# Substitutions in a nanobody against a VOC domain-containing protein

The target is a VOC domain-containing protein from Actinomycetota.

Target sequence: MPHGDITHLDIPVNDFGKATAFYRDLFGWDIQEYPGFEGYPMWQAPNKVSGGGLADRATSPTKHPVAFVEVDSIDDVLAKATAAGGQIVSEKMPIDATSWLATFQDPDGNVIGLYEGRTDTSEQG

Starting nanobody: QVQLVESGGGMVQPGGSLRLSCAASGFTFKDYSMSWVRRAPGKGPEWVSTIYRDGSKTSYAESVEGRFTISRDNAKNTLYLQMNSLKPEDTALYYCAKKGGYYEFVYRNYWGQGTQVTVSS

Folding the sequences together gives this model.
Amino acid sequence: MPHGDITHLDIPVNDFGKATAFYRDLFGWDIQEYPGFEGYPMWQAPNKVSGGGLADRATSPTKHPVAFVEVDSIDDVLAKATAAGGQIVSEKMPIDATSWLATFQDPDGNVIGLYEGRTDTSEQG
Amino acid sequence: QVQLVESGGGMVQPGGSLRLSCAASGFTFKDYSMSWVRRAPGKGPEWVSTIYRDGSKTSYAESVEGRFTISRDNAKNTLYLQMNSLKPEDTALYYCAKKGGYYEFVYRNYWGQGTQVTVSS
């Protein structure tokens, strides 16, 4: 997993059906709901690498897209960000057995998301 | 606007049972998967269990599988966690979470206040 890649973009939307049609037509995104994340349509770009989700705008903390950067260690990144003038917004939180999320605010006030996910392949070096 | 209120915690001896409840409001509960997460003293949060929107499938952390049962009542907008064969290591603040957007999930305003479970002799 490439540390530093933006692999997930949350987009707050008013109407899941209309937004799904809009982005499918415009960009050819594959948009589906997955088990364990029902109510949160997830999109995947044609390259099968870029992806994200459609969040309910009425309950989203922000009305703008939020990028989640894939990282090797949320703990390490949050420590470095804090030391460099950032602020933790949401501590490291598990979304399932193998995946975690966090958010921080950079020195300019932008909210940046972090994603850490693993399969049990830790010996690959 | 999203509100999650946990209850049912308490003190119990090892081997005992408790049933936690989470009352949800401010969103269409039946449309979302839901999770339980816990935080033990001095530890980071640990995922416990997830249930699908219609209750058809459940998943559990290895440490609780076979002892805990997640369930939901969509007519009452309520999530449950039945905890059996409790151990001292289950001592934690338990809270429920809506499995919506990633930022929504991690943003503190959408998490419940939690209910304390203490397992000690």

Every structure here is computed, and every verdict on binding is a prediction drawn from the modeled interface, not a measurement.

## 1. V106N

The predicted effect of V106N is strongly unfavorable for binding. In the starting design, V106 of CDR3 (numbering is sequential along each chain) rests against target S90, M93 and L101, and its backbone hydrogen-bonds to S90. The variant cannot be placed reliably, which suggests that a polar amide suits this largely greasy patch poorly.

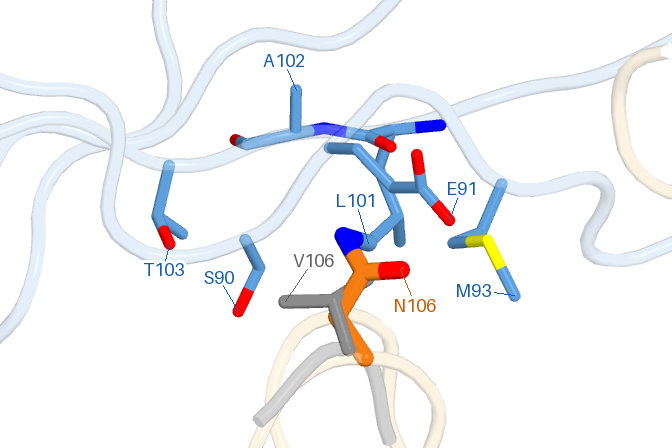
V106N near target S90, M93 and L101, with the old side chain gray, the new one orange and target residues blue. Throughout, dashed lines are the polar contacts of just the one model drawn; only those that persist from model to model count as bonds in the text.

## 2. F105I

Carrying F105I, the nanobody is predicted to bind more weakly than the current lead, still the starting design. The CDR3 phenylalanine lies against target P94 and I95, whereas isoleucine yields no dependable complex. Hydrophobicity alone is apparently not enough.

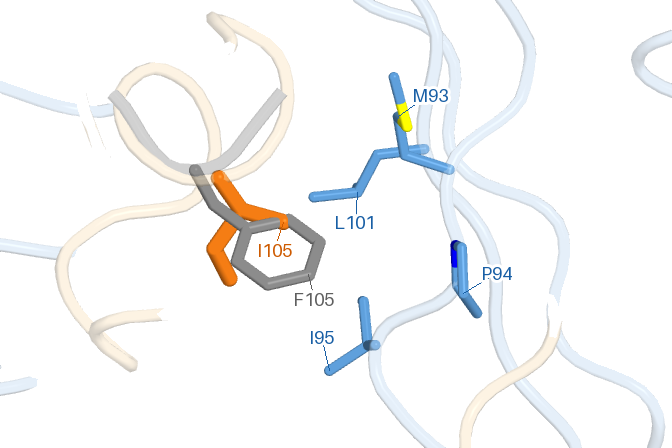
F105I beside target M93, P94 and I95.

## 3. R53K

Here's the takeaway for R53K: predicted binding improves, and the variant becomes the current lead. Both CDR2 side chains form a salt bridge with target E33 and touch E38. Binder Y102 gains contact with target Y115, but the local contacts do not explain the preference for lysine.

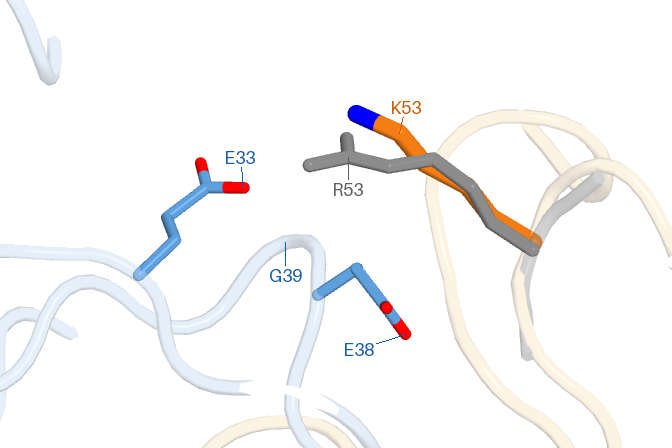
R53K with target E33, E38 and G39.

## 4. V106A

In the model, the V106A variant looks like a much worse binder than the current lead. No convincing binding arrangement emerges. Alanine is nonpolar but probably too short to fill valine's place against target M93 and L101.

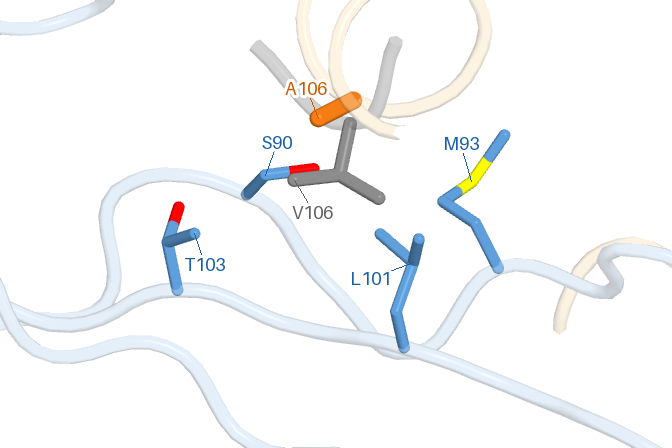
V106A near target S90, M93 and L101.

## 5. G100Q

For G100Q, the computed effect on binding is highly unfavorable. G100 in CDR3 only grazes target Y40, yet with glutamine the complex becomes uncertain. The loop may need glycine's small size or its unusual backbone freedom.

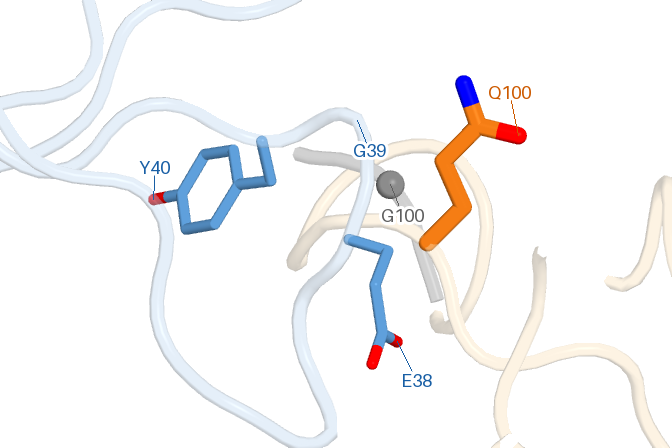
G100Q beside target E38, G39 and Y40.

## 6. Y102E

With Y102E, the nanobody is expected to bind far more weakly than the current lead. This CDR3 tyrosine nestles among target H8, Y40, F68, I95, L101 and Y115. The variant has no trustworthy placement, plausibly because it offers a charge to a mostly hydrophobic, aromatic pocket.

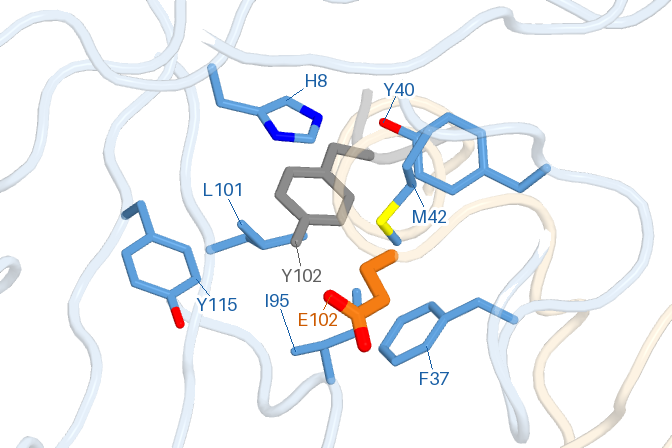
Y102E laid onto the earlier design's pose, among target H8, Y40, I95, L101 and Y115.

## 7. S33A/K99M/Y107N

The takeaway for S33A/K99M/Y107N is that predicted binding improves, so all three substitutions join the current lead. In CDR1, A33 keeps contact with target G36, adds F37, and hydrogen-bonds to E38 backbone to backbone. In CDR3, M99 gives up lysine's hydrogen bond to the target I95 backbone but still touches F37 and I95, nonpolar neighbors that may prefer an uncharged chain. Binder N107 retains contact with target P61.

Elsewhere, binder F105 gains target M93, binder Y103 trades target V89 for V66, and binder Y102 loses its backbone hydrogen bond to target D10. No single substitution can take the credit.

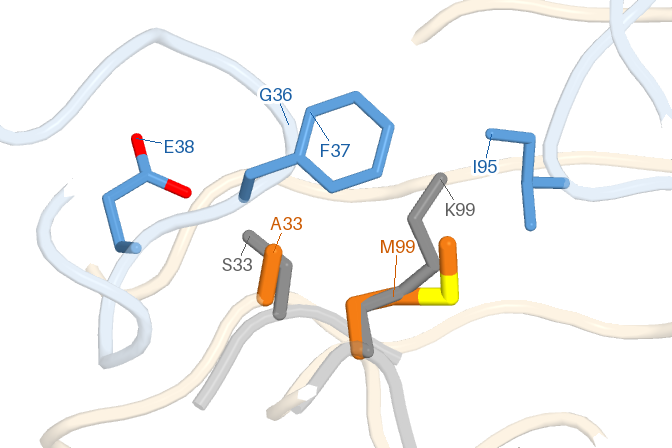
K99M and S33A with target G36, F37, E38 and I95.

## 8. N107D

The N107D variant looks like a better binder in the prediction and replaces the current lead. Both residues touch target P61, so the contacts leave the gain unexplained. Their shapes are similar, which points to the negative charge, although aspartate forms no salt bridge with the target.

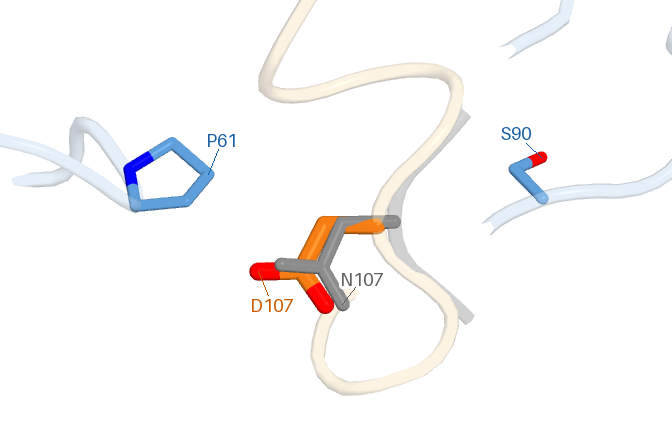
N107D near target P61 and S90.

## 9. Y52V/G100I/Y103D

The modeled effect of Y52V/G100I/Y103D is strongly unfavorable for binding. V52 in CDR2 keeps target P35 but loses E38, and binder I100 only brushes target Y40. In CDR3, D103 hydrogen-bonds to target D10 and T62 but gives up tyrosine's packing against V66, F68, T103 and V111. The salt bridge from binder K53 to target E33 also goes. The new hydrogen bonds seem not to repay these losses, though the blame cannot be apportioned.

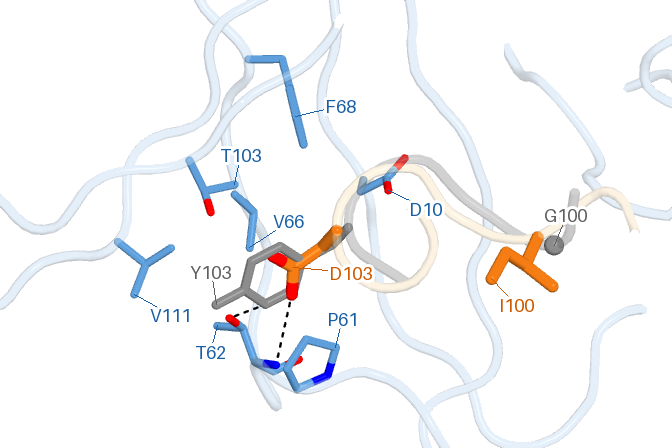
Y103D and G100I with target D10, P61, T62, V66 and F68.

## 10. V106A

Carrying V106A on the updated background, the nanobody is again predicted to be far weaker than the current lead. The backbone hydrogen bond to target S90 survives, but packing against S90 and L101 disappears. This suggests that valine's value lies in its side chain.

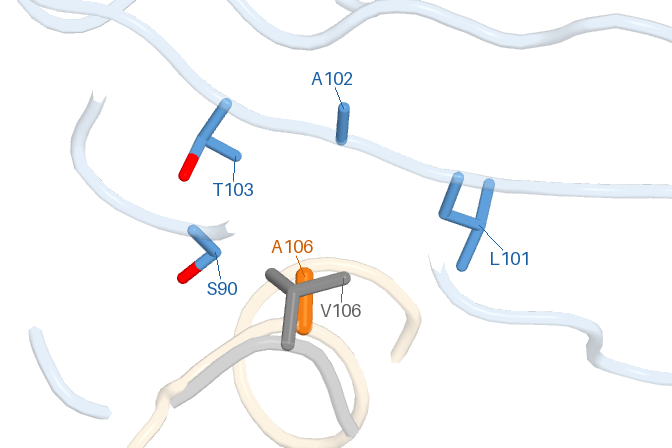
V106A beside target S90, L101 and T103.

## 11. G101Y

Here's the takeaway for G101Y: computed binding deteriorates sharply. Where the CDR3 glycine hardly met target Y40, tyrosine presses against Y40, A55 and S60 and hydrogen-bonds to the backbone of T59 and S60. However, binder V2 and K98 lose target T59, and binder Y103 loses target F68. The added ring may win its contacts by displacing more useful ones.

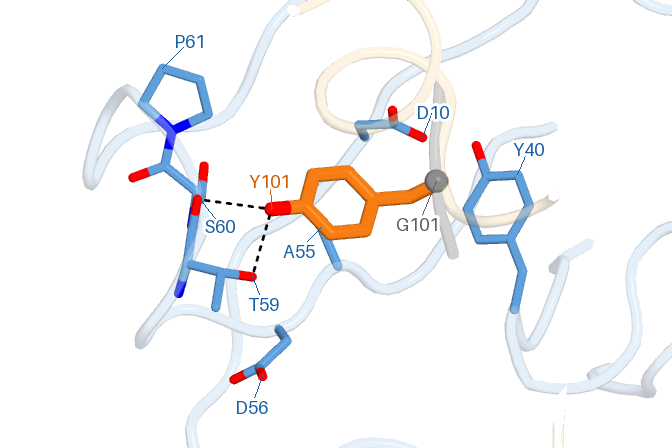
G101Y among target Y40, A55, T59 and S60.

## 12. Y103R

As modeled, the Y103R variant looks like a far worse binder than the current lead. Arginine still reaches target P61, V66 and F68 but misses T62, T103 and V111, and binder Y102 loses its backbone hydrogen bond to target Y40. A flexible, charged chain probably fills this largely nonpolar site less well than a ring.

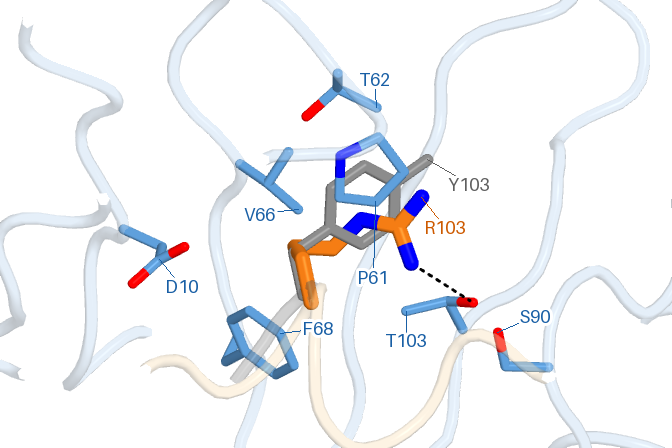
Y103R with target P61, T62, V66, F68 and T103.

## 13. Y52S/M99K/V106A

For Y52S/M99K/V106A, the predicted effect on binding is very unfavorable. Binder S52 loses tyrosine's packing against target P35 and E38. Binder K99 swaps packing against target I95 for a hydrogen bond to its backbone, and binder A106 no longer packs against target S90 or L101. V106A alone carries a large penalty, so this says little about the other two substitutions.

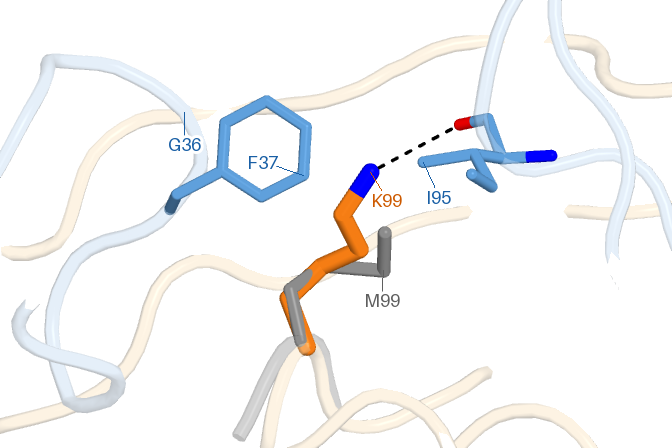
M99K beside target G36, F37 and I95.

## 14. D107S

With D107S, the nanobody is expected to be a weaker binder than the current lead. Serine still touches target P61, but binder Y110 loses that contact and binder Y102 loses its hydrogen bond to target Y40. New contacts elsewhere apparently do not compensate. Aspartate outperforms both serine and asparagine, consistent with a useful negative charge.

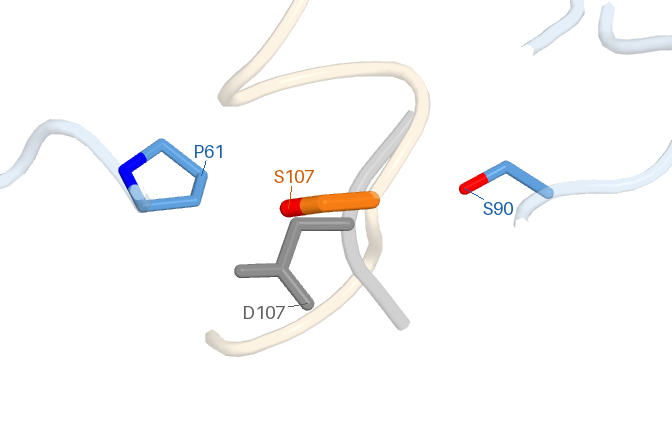
D107S near target P61 and S90.

## 15. T50R

The takeaway for T50R is that modeled binding deteriorates. The CDR2 arginine keeps threonine's contact with target G36 and adds F37, so the contacts do not explain the decline. Fitting a long, charged side chain beside a nonpolar ring may be costly here.

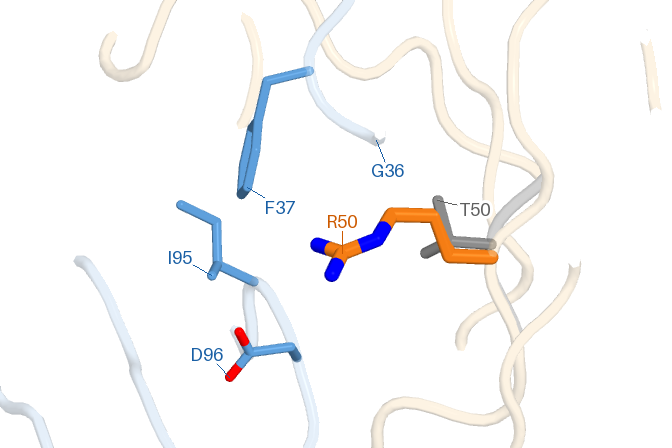
T50R with target G36, F37, I95 and D96.

## 16. G100V

In the prediction, the G100V variant looks like a much poorer binder than the current lead. Valine merely skims target Y40. Despite some gains elsewhere, binder D31 and A33 lose their backbone hydrogen bonds to target G39 and E38, and binder V2 loses target T59. A side chain here may disturb how the loops sit, which also fits the glutamine and isoleucine variants.

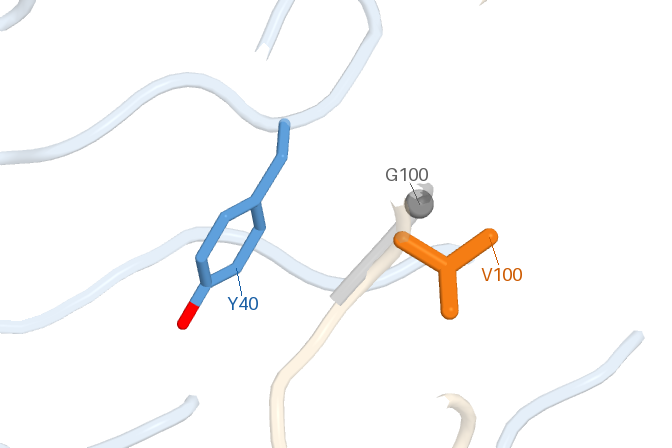
G100V beside target Y40.

## 17. V106S

The computed effect of V106S is strongly unfavorable for binding. Like alanine, serine preserves the backbone hydrogen bond to target S90 but forfeits the packing against S90 and L101. Together with asparagine, these results imply a need for both bulk and nonpolar character.

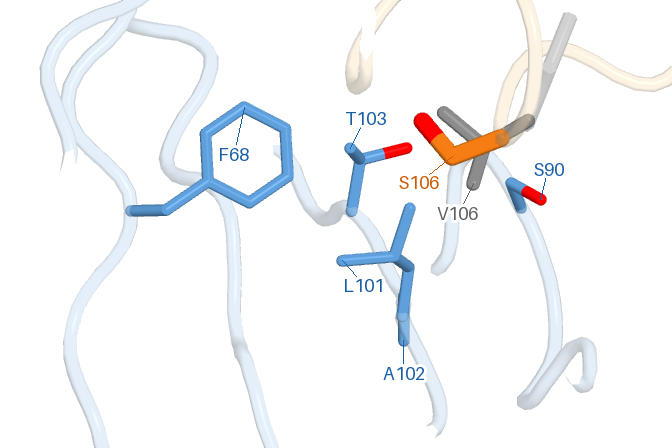
V106S near target F68, S90 and L101.

## 18. F105I

Carrying F105I in this newer background, the nanobody is again predicted to bind more weakly than the current lead. Isoleucine holds target I95 but loses M93 and P94, while binder Y103 loses target F68. The broad ring seems to span a surface that the branched chain cannot.

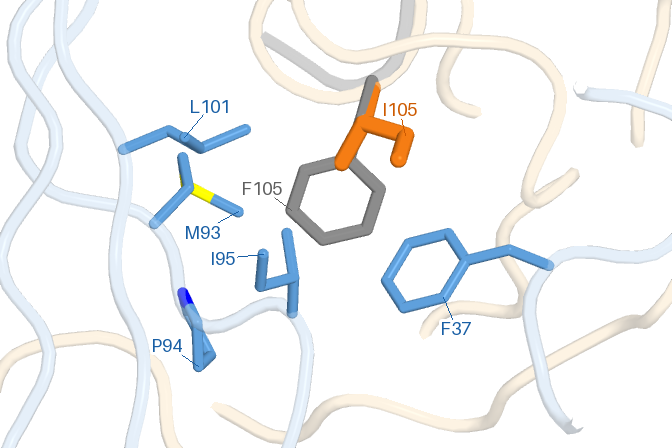
F105I with target F37, M93, P94 and I95.

## What the target wants from a binder

The best design overall is variant 8, which carries S33A/R53K/K99M/Y107D relative to the start. It is predicted to bind far better than the starting nanobody, and its interface is modeled with confidence.

Final sequence: QVQLVESGGGMVQPGGSLRLSCAASGFTFKDYAMSWVRRAPGKGPEWVSTIYKDGSKTSYAESVEGRFTISRDNAKNTLYLQMNSLKPEDTALYYCAKMGGYYEFVDRNYWGQGTQVTVSS

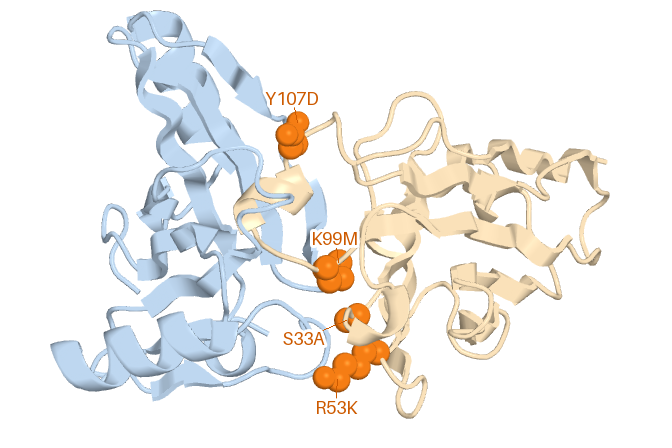
The whole final complex, with the target pale blue, the binder pale orange and the side chains that differ from the start as orange spheres.

The predictions favor an interface carried by a hydrophobic stretch of CDR3. They call for tyrosine at binder position 102 in the pocket lined by target Y40, I95 and Y115, and tyrosine at 103 against target V66, F68 and V111. Phenylalanine at 105 covers target M93, P94 and I95, while valine at 106 fits against target S90 and L101. Glycines at binder positions 100 and 101 probably let this stretch settle into place.

Around that core, the models prefer binder K53 facing target E33, and binder D107 beside target P61. Binder A33 and M99 are supported only as part of a combined change. The predictions argue against shrinking the core side chains or making them polar or charged, adding bulk at the two glycines, or placing arginine at binder position 50. Extra contacts offer no assurance of better predicted binding, especially when existing packing is lost to make them.